# Fitting a nanobody to a sterol-binding protein

A methionine projects from a helix of our target, a sterol-binding protein from Gammaproteobacteria, offering its flexible, greasy side chain to a 120-residue nanobody. Every structure and outcome here comes from computation rather than measurement.

Target: MTTQELIDALIPAVDKFGGFPSSVKFKIGDASVIHVHNKEVVAEDKDASCTITMSLDTMKEIMAGETDAMSAVMEGDVEVEGDTSVAVSVQGLF

Starting nanobody: QVQLQESGGGLVQPGGSLRLSCAASGFTIRDNDMYWVRQAPEKGLEWVSTILAYSGITYYKDSVKGRFTVSRDNAKNTLYLQMNSLKPEDAAQYYCAALIKEGKPFKAYRGQGTQVTVSS

Co-folded model of the target and the binder:
């Protein structure tokens, strides 16, 4: 999946969720960095309250409902930095 | 040293109730987000519930909302999961877990779990 394909999948999910008042940055695979604040989803590597790092395969599994974000954190497949209350909000995104 | 020890699992009939406990040591449960996750045989780990540090705001997986209640006793450093109206699909090994700042990224801890079996 390309960065744009990830953004295209995230936009409706973020909108349905209601947005992120505190910013979150997703680092997916070796090339995709996506910043989300409120309902704005952009491919920019800028500061965020919470940074969430995972492989593309892990992101695909979460989007497919094969695992959940918090379970992936507990398995070591997702890494979290910063404000962990934002990371809990990510659980509700998918 | 961070340790989590679950207890209170057992065998119940559908519609029954169980209360799980998780005794924590090596960190303060009030200061950390606490989680319940579960794993059924031959399935992946599944998130169940969260209680946030300090505020105590709670979140639940949709399928358990209204039936399960997460809580904590900060004085005993113990996390609880009250499980009511249990269904066969709730049968699993239940783990309590914490995401603790020990550098970057945060380190996840969980106990050995306690078994919940639901059968008629």
């Amino acid at each position: 999946m390309t960065t744009q394909e990830l953004i295209d999948a995230l936009i409706p999910a973020v909108d349905k969720f209601g947005g992120f008042p505190s910013s979150v940055k997703f680092k997916i695979g070796d090339a995709s960095v996506i910043h989300v604040h409120n309902k704005e989803v952009v491919a920019e590597d800028k500061d965020a309250s919470c940074t969430i790092t995972m492989s593309l395969d892990t992101m695909k599994e979460i989007m497919a409902g094969e695992t959940d974000a918090m379970s992936a954190v507990m398995e070591g497949d997702v890494e979290v930095e910063g404000d962990t209350s934002v990371a809990v909000s990510v659980q509700g995104l998918f | 040293q961070v340790q989590l020890q679950e207890s209170g699992g057992g065998l119940v009939q559908p519609g029954g109730s169980l209360r799980l406990s998780c005794a924590a040591s090596g960190f303060t449960i009030r200061d950390n987000d606490m989680y319940w996750v579960r794993q059924a045989p031959e399935k992946g780990l599944e998130w169940v519930s969260t209680i946030l540090a300090y505020s105590g705001i709670t979140y639940y997986k949709d399928s358990v909302k209204g039936r399960f209640t997460v809580s904590r006793d900060n004085a005993k450093n113990t996390l609880y999961l009250q499980m009511n109206s249990l269904k066969p699909e709730d049968a699993a090994q239940y783990y309590c877990a914490a995401l603790i700042k020990e550098g970057k990224p945060f380190k996840a801890y969980r106990g050995q779990g306690t078994q919940v079996t639901v059968s008629s």

Numbering runs sequentially along each chain, without an antibody scheme. That methionine, target Met74, meets the binder's Tyr35, Ala97 and Ala108. Of the nanobody's binding loops, CDR1 also reaches target Thr84, CDR2 lies near Ser85 and Val88, and CDR3 follows the strand from Glu79 to Glu81. The framework backbone hydrogen-bonds to target Asp68 and Ser71.

Each round changes the baseline, the best design so far.

## Round 1: Positions 59 and 99

Changing tyrosine 59 to valine and leucine 99 to valine makes predicted binding much weaker, so both are dropped. In the baseline, Tyr59 rests on target Val88, and Leu99 on target Val73 and Val80. Valine may be too short to reach these hydrophobic partners, but there is no reliable model of the new complex, and neither change is isolated.

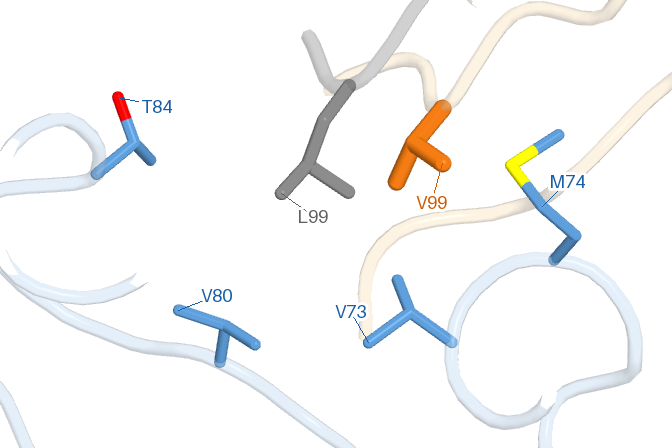
Leucine 99 to valine, with the old side chain gray, the new one orange, and target Val73, Met74, Val80 and Thr84 blue. Each close-up shows one of several predicted models, with close polar atoms joined by dashes; only those that persist from model to model count as bonds in the text.

## Round 2: Positions 106 and 108

In CDR3, phenylalanine 106 to tyrosine with alanine 108 to proline is predicted to be advantageous, and both enter the baseline. Tyr106 keeps the backbone pairing with target Val80 and the packing against Gly82 and Thr84. It adds packing against target Val80 and Glu81 and a hydrogen bond to the Gly82 backbone. Pro108 touches target Met74, as alanine does. Tyrosine's hydroxyl, proline's stiffness or both could explain the gain.

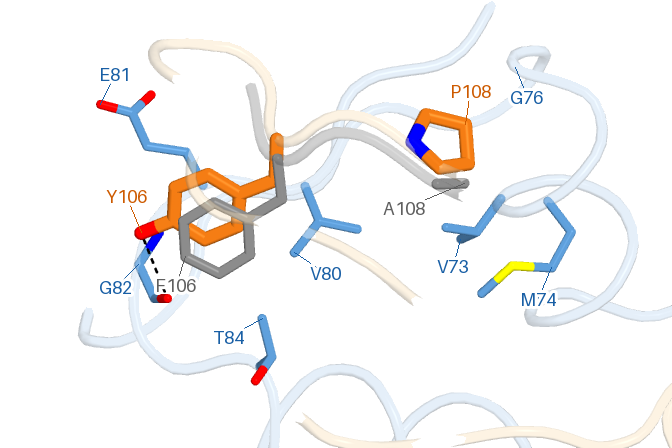
Phenylalanine 106 to tyrosine and alanine 108 to proline, with target Met74, Val80, Glu81 and Gly82.

## Round 3: Position 50

With threonine 50 to arginine in CDR2, predicted binding is far weaker, and the baseline stands. Arginine retains the contact with target Val88 and adds a hydrogen bond to the Thr84 backbone, but binder Trp47 loses its backbone bond to target Asp68. The long, charged side chain may push the framework out of place.

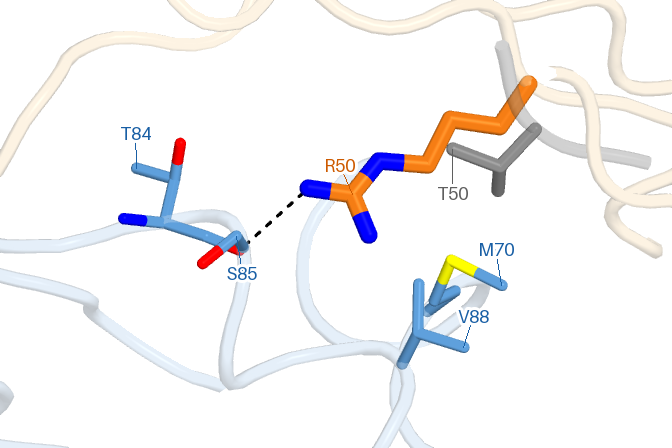
Threonine 50 to arginine, with target Met70, Thr84, Ser85 and Val88.

## Round 4: Positions 33, 99 and 104

Aspartate 33 to asparagine, leucine 99 to tyrosine and lysine 104 to tyrosine are together predicted to be severely damaging, and none is kept. The originals hydrogen-bond to target Thr84, cover Val73 and Val80, and lean on Glu81, respectively. Extra bulk in CDR3 could be responsible, but the variant cannot be placed on the target with confidence.

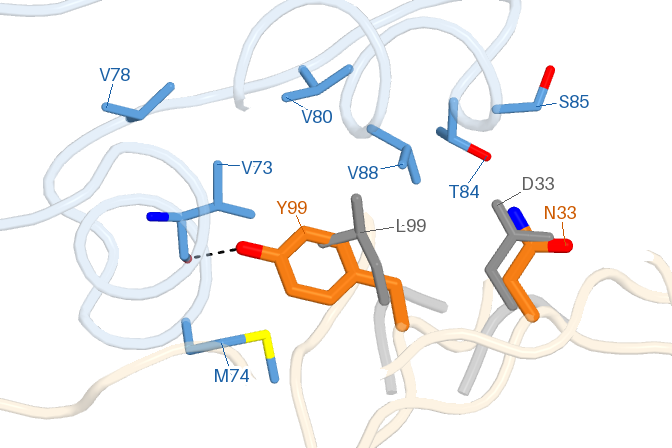
Leucine 99 to tyrosine and aspartate 33 to asparagine, with target Val73, Val80 and Thr84.

## Round 5: Positions 104, 105 and 108

This round combines lysine 104 to tyrosine, proline 105 to histidine and proline 108 to asparagine. Predicted binding is much weaker, leaving the baseline unchanged. The original residues meet target Glu81, Glu79 and Met74, respectively, while the variant has no dependable binding geometry. Removing prolines might loosen CDR3, and removing lysine takes positive charge away from an acidic strand.

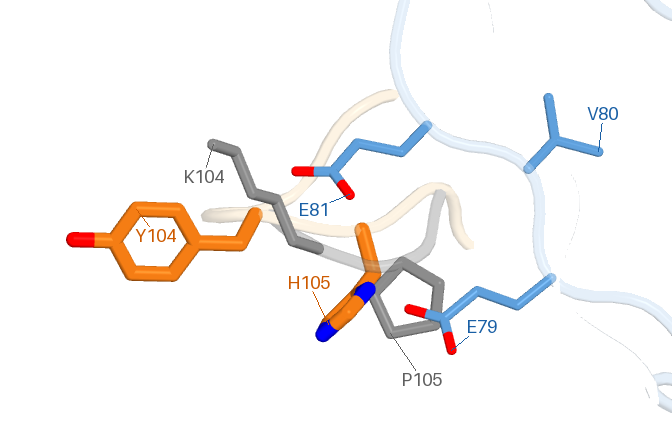
Proline 105 to histidine and lysine 104 to tyrosine, with target Glu79, Val80 and Glu81.

## Round 6: Positions 33, 35 and 105

Aspartate 33 to asparagine, tyrosine 35 to methionine and proline 105 to lysine are predicted to be tolerated, but bring no gain and are not adopted. Asn33 preserves the hydrogen bond to target Thr84, and Lys105 adds a salt bridge to target Glu79. Met35 keeps target Met70 but gives up Met74, and some packing elsewhere is lost. Gains and losses may cancel.

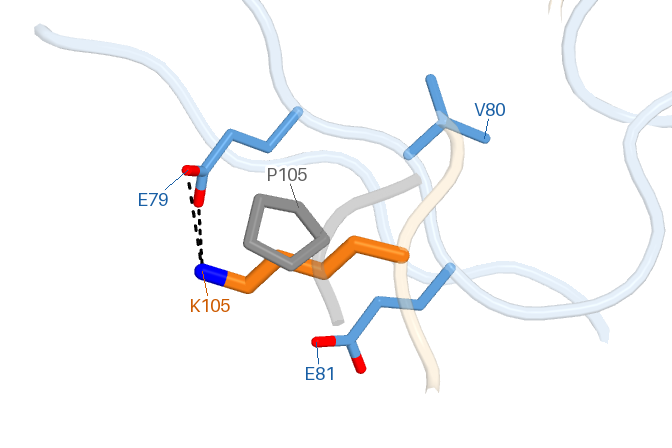
Proline 105 to lysine, with target Glu79, Val80 and Glu81.

## Round 7: Positions 98, 101 and 104

Alanine 98 to glutamate, lysine 101 to histidine and lysine 104 to arginine leave predicted binding about level, so the baseline stays. Positions 98 and 101 lose only glancing contacts with target Met74 and Thr84, and position 104 loosens against target Glu81. Binder Leu45 and Glu46 lose their bonds to target Ser71, perhaps offset by new framework contacts with target Met74 and Glu75.

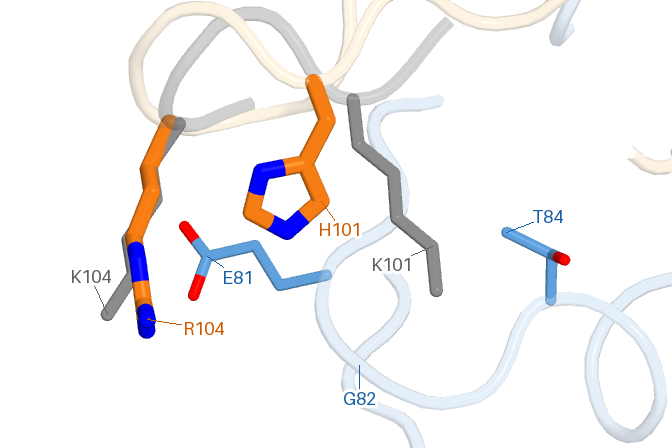
Lysine 104 to arginine and lysine 101 to histidine, with target Glu81, Gly82 and Thr84.

## Round 8: Position 54

Changing tyrosine 54 to glycine is predicted to be neutral and is not carried forward. Neither residue makes lasting contact with the target, which may be why CDR2 can spare the ring.

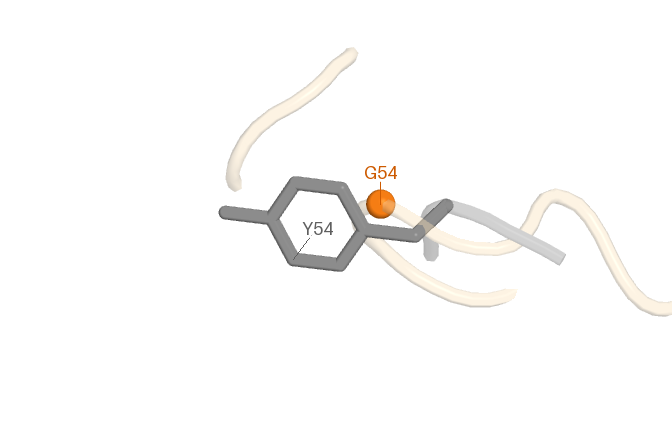
Tyrosine 54 to glycine, with no target residue close enough to show.

## Round 9: Positions 53, 55 and 57

With alanine 53 to glycine, serine 55 to threonine and isoleucine 57 to threonine, predicted binding is stronger, and all three join the baseline. None of these CDR2 positions consistently touches the target before or after, so contacts do not explain the gain.

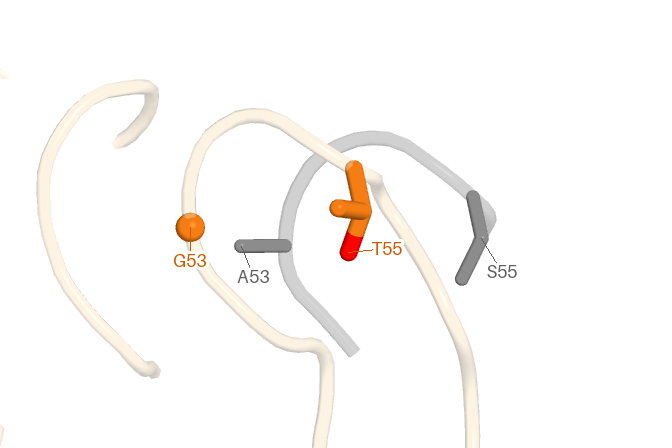
Alanine 53 to glycine and serine 55 to threonine, with no target residue near enough to draw.

## Round 10: Position 54

Tyrosine 54 to glycine returns on the new baseline. This time it is predicted to be advantageous and is kept. Position 54 still makes no stable contact, but binder Lys101 now packs against target Thr84. The contrast with round 8 suggests that the effect depends on neighbouring residues, perhaps through loop shape.

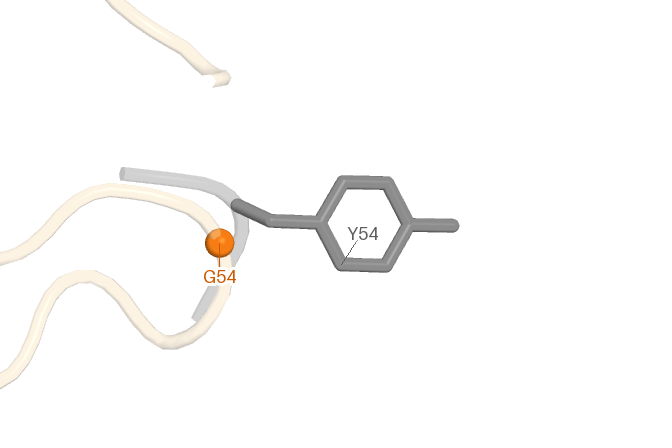
Tyrosine 54 to glycine, with the target too distant to appear.

## Round 11: Positions 33 and 59

Pairing aspartate 33 to arginine with tyrosine 59 to leucine makes predicted binding far weaker, and both are discarded. The changes reverse the charge of a hydrogen-bond partner of target Thr84 and remove the ring beside target Val88. No trustworthy complex emerges to separate the effects. As in round 1, Tyr59 is a suspect, but it does not change alone.

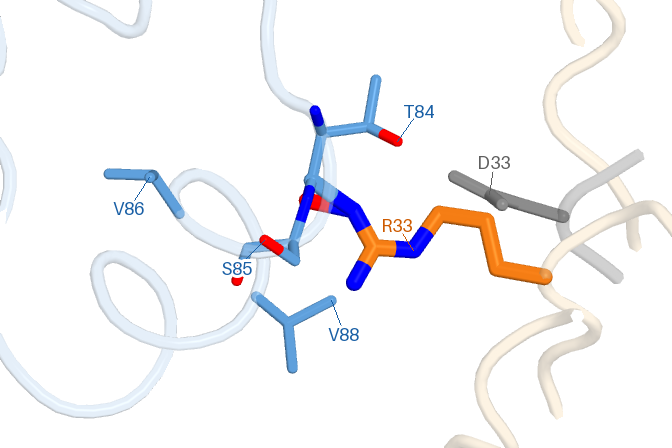
Aspartate 33 to arginine, with target Thr84, Ser85, Val86 and Val88.

## Round 12: Position 50

Threonine 50 to phenylalanine is predicted to be damaging, so threonine stays. By now Thr50 only grazes target Val88, whereas the ring presses against both Met70 and Val88. Yet binder Lys101 loses its packing against target Thr84, and binder Trp47 again loses its bond to target Asp68. Arginine and phenylalanine differ in chemistry but share this cost, which points to size.

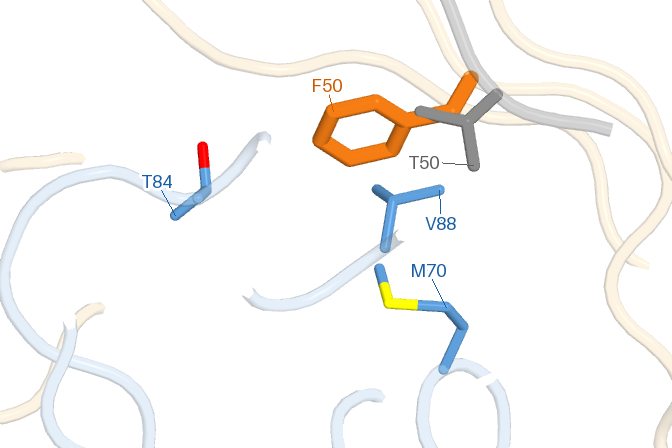
Threonine 50 to phenylalanine, with target Met70, Thr84 and Val88.

## Round 13: Position 99

On its own, leucine 99 to tyrosine gives weaker predicted binding and is set aside. Leucine touches target Val73, while tyrosine also reaches Met74, Val80 and Thr84 and hydrogen-bonds to the Val80 backbone. Meanwhile, binder Tyr106 loses its backbone pairing with that same valine, and binder Lys104 leaves target Glu81. The new ring seems to compete with the rest of CDR3 for the strand.

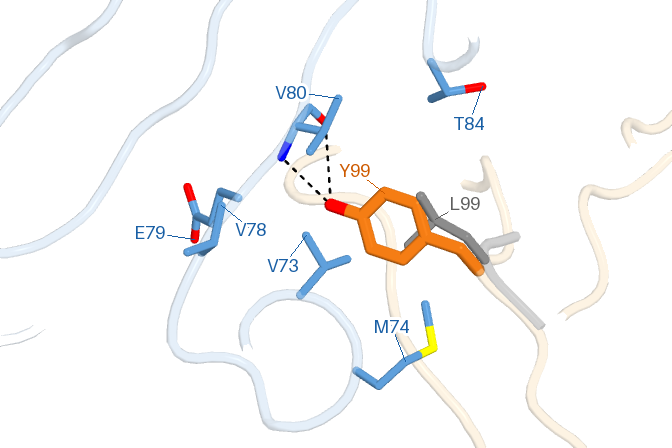
Leucine 99 to tyrosine, with target Val73, Met74, Val80 and Thr84.

## Round 14: Position 52

After leucine 52 to aspartate, predicted binding is much weaker, and the baseline holds. Leucine sits against target Ser85, which aspartate hardly reaches. A short, charged side chain probably fills this space poorly and may be costly to shield from water.

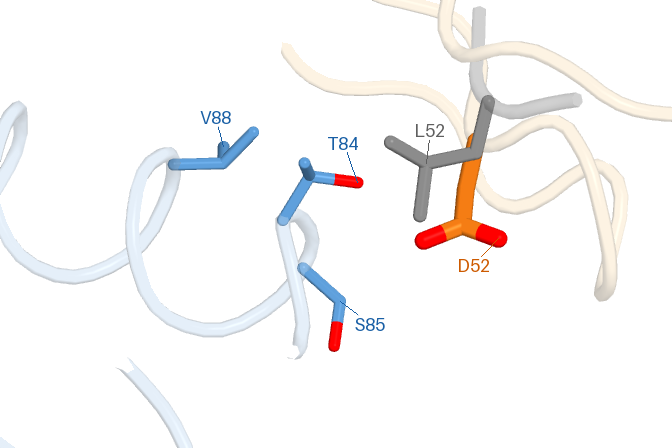
Leucine 52 to aspartate, with target Thr84, Ser85 and Val88.

## Round 15: Positions 98, 99 and 104

Alanine 98 to isoleucine, leucine 99 to glutamate and lysine 104 to histidine are predicted to be highly damaging as a set, and are dropped. Position 98 loses its faint touch on target Met74, 99 leaves Val73, and 104 leaves Glu81. Framework contacts also shift, and binder Trp47 loses its bond to target Asp68. Glutamate beside a hydrophobic patch on an acidic target is a plausible cause, though it is not isolated.

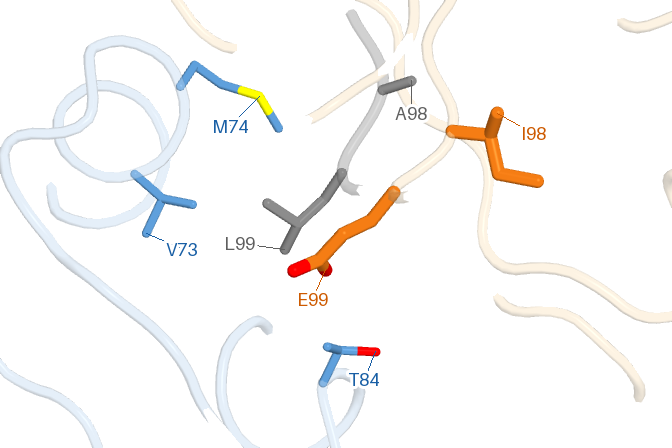
Leucine 99 to glutamate and alanine 98 to isoleucine, with target Val73, Met74 and Thr84.

## Round 16: Position 106

Changing tyrosine 106 to tryptophan leaves predicted binding far weaker, so tyrosine remains. Backbone pairing with target Val80 survives, but the hydrogen bond to Gly82 and the packing against Val80 and Glu81 vanish. Binder Lys101 also stops packing against target Thr84. The larger ring lacks a hydroxyl and probably fits less snugly.

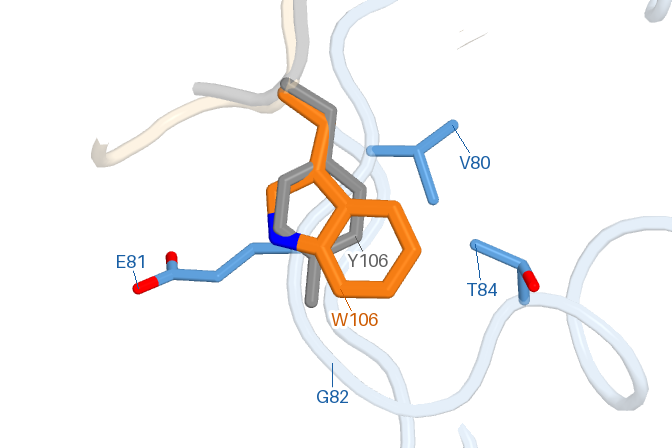
Tyrosine 106 to tryptophan, with target Val80, Glu81, Gly82 and Thr84.

## The resulting design

The best design is the round 10 baseline, which differs from the start by carrying Gly53, Gly54, Thr55, Thr57, Tyr106 and Pro108. Its predicted binding is much stronger than the starting nanobody's, and its interface is modelled with confidence.

Final nanobody: QVQLQESGGGLVQPGGSLRLSCAASGFTIRDNDMYWVRQAPEKGLEWVSTILGGTGTTYYKDSVKGRFTVSRDNAKNTLYLQMNSLKPEDAAQYYCAALIKEGKPYKPYRGQGTQVTVSS

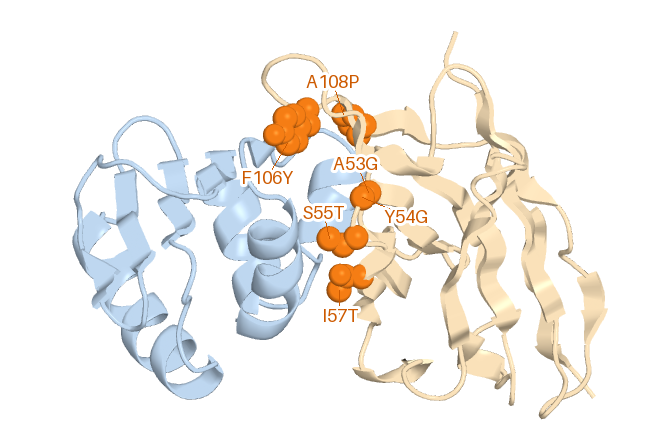
The whole final complex, with the target pale blue, the binder pale orange and side chains that differ from the start as orange spheres.

## What this target wants

The predictions favor a CDR3 whose backbone pairs with target Val80, with tyrosine at binder position 106 reaching the Gly82 backbone. Around target Met70, Val73 and Met74, they favor hydrophobic cover, supplied here by the binder's Tyr35, Trp47, Ala97, Leu99 and Pro108. The binder backbone at positions 45 to 47 should stay within reach of target Ser71 and Asp68.

In CDR2, they favor a small residue at 50, a nonpolar one at 52, and the combination of glycines at 53 and 54 with threonines at 55 and 57. Evidence from grouped changes more tentatively supports a short hydrogen-bonding side chain at binder position 33, an aromatic ring at 59 and a positive charge at 104.

Avoid bulk at binder position 50, aspartate at 52, tyrosine and probably glutamate at 99, and tryptophan at 106. Above all, be wary of a side chain that gains contacts at the expense of a neighbour's backbone hydrogen bond: at both 50 and 99, that trade comes with weaker predicted binding.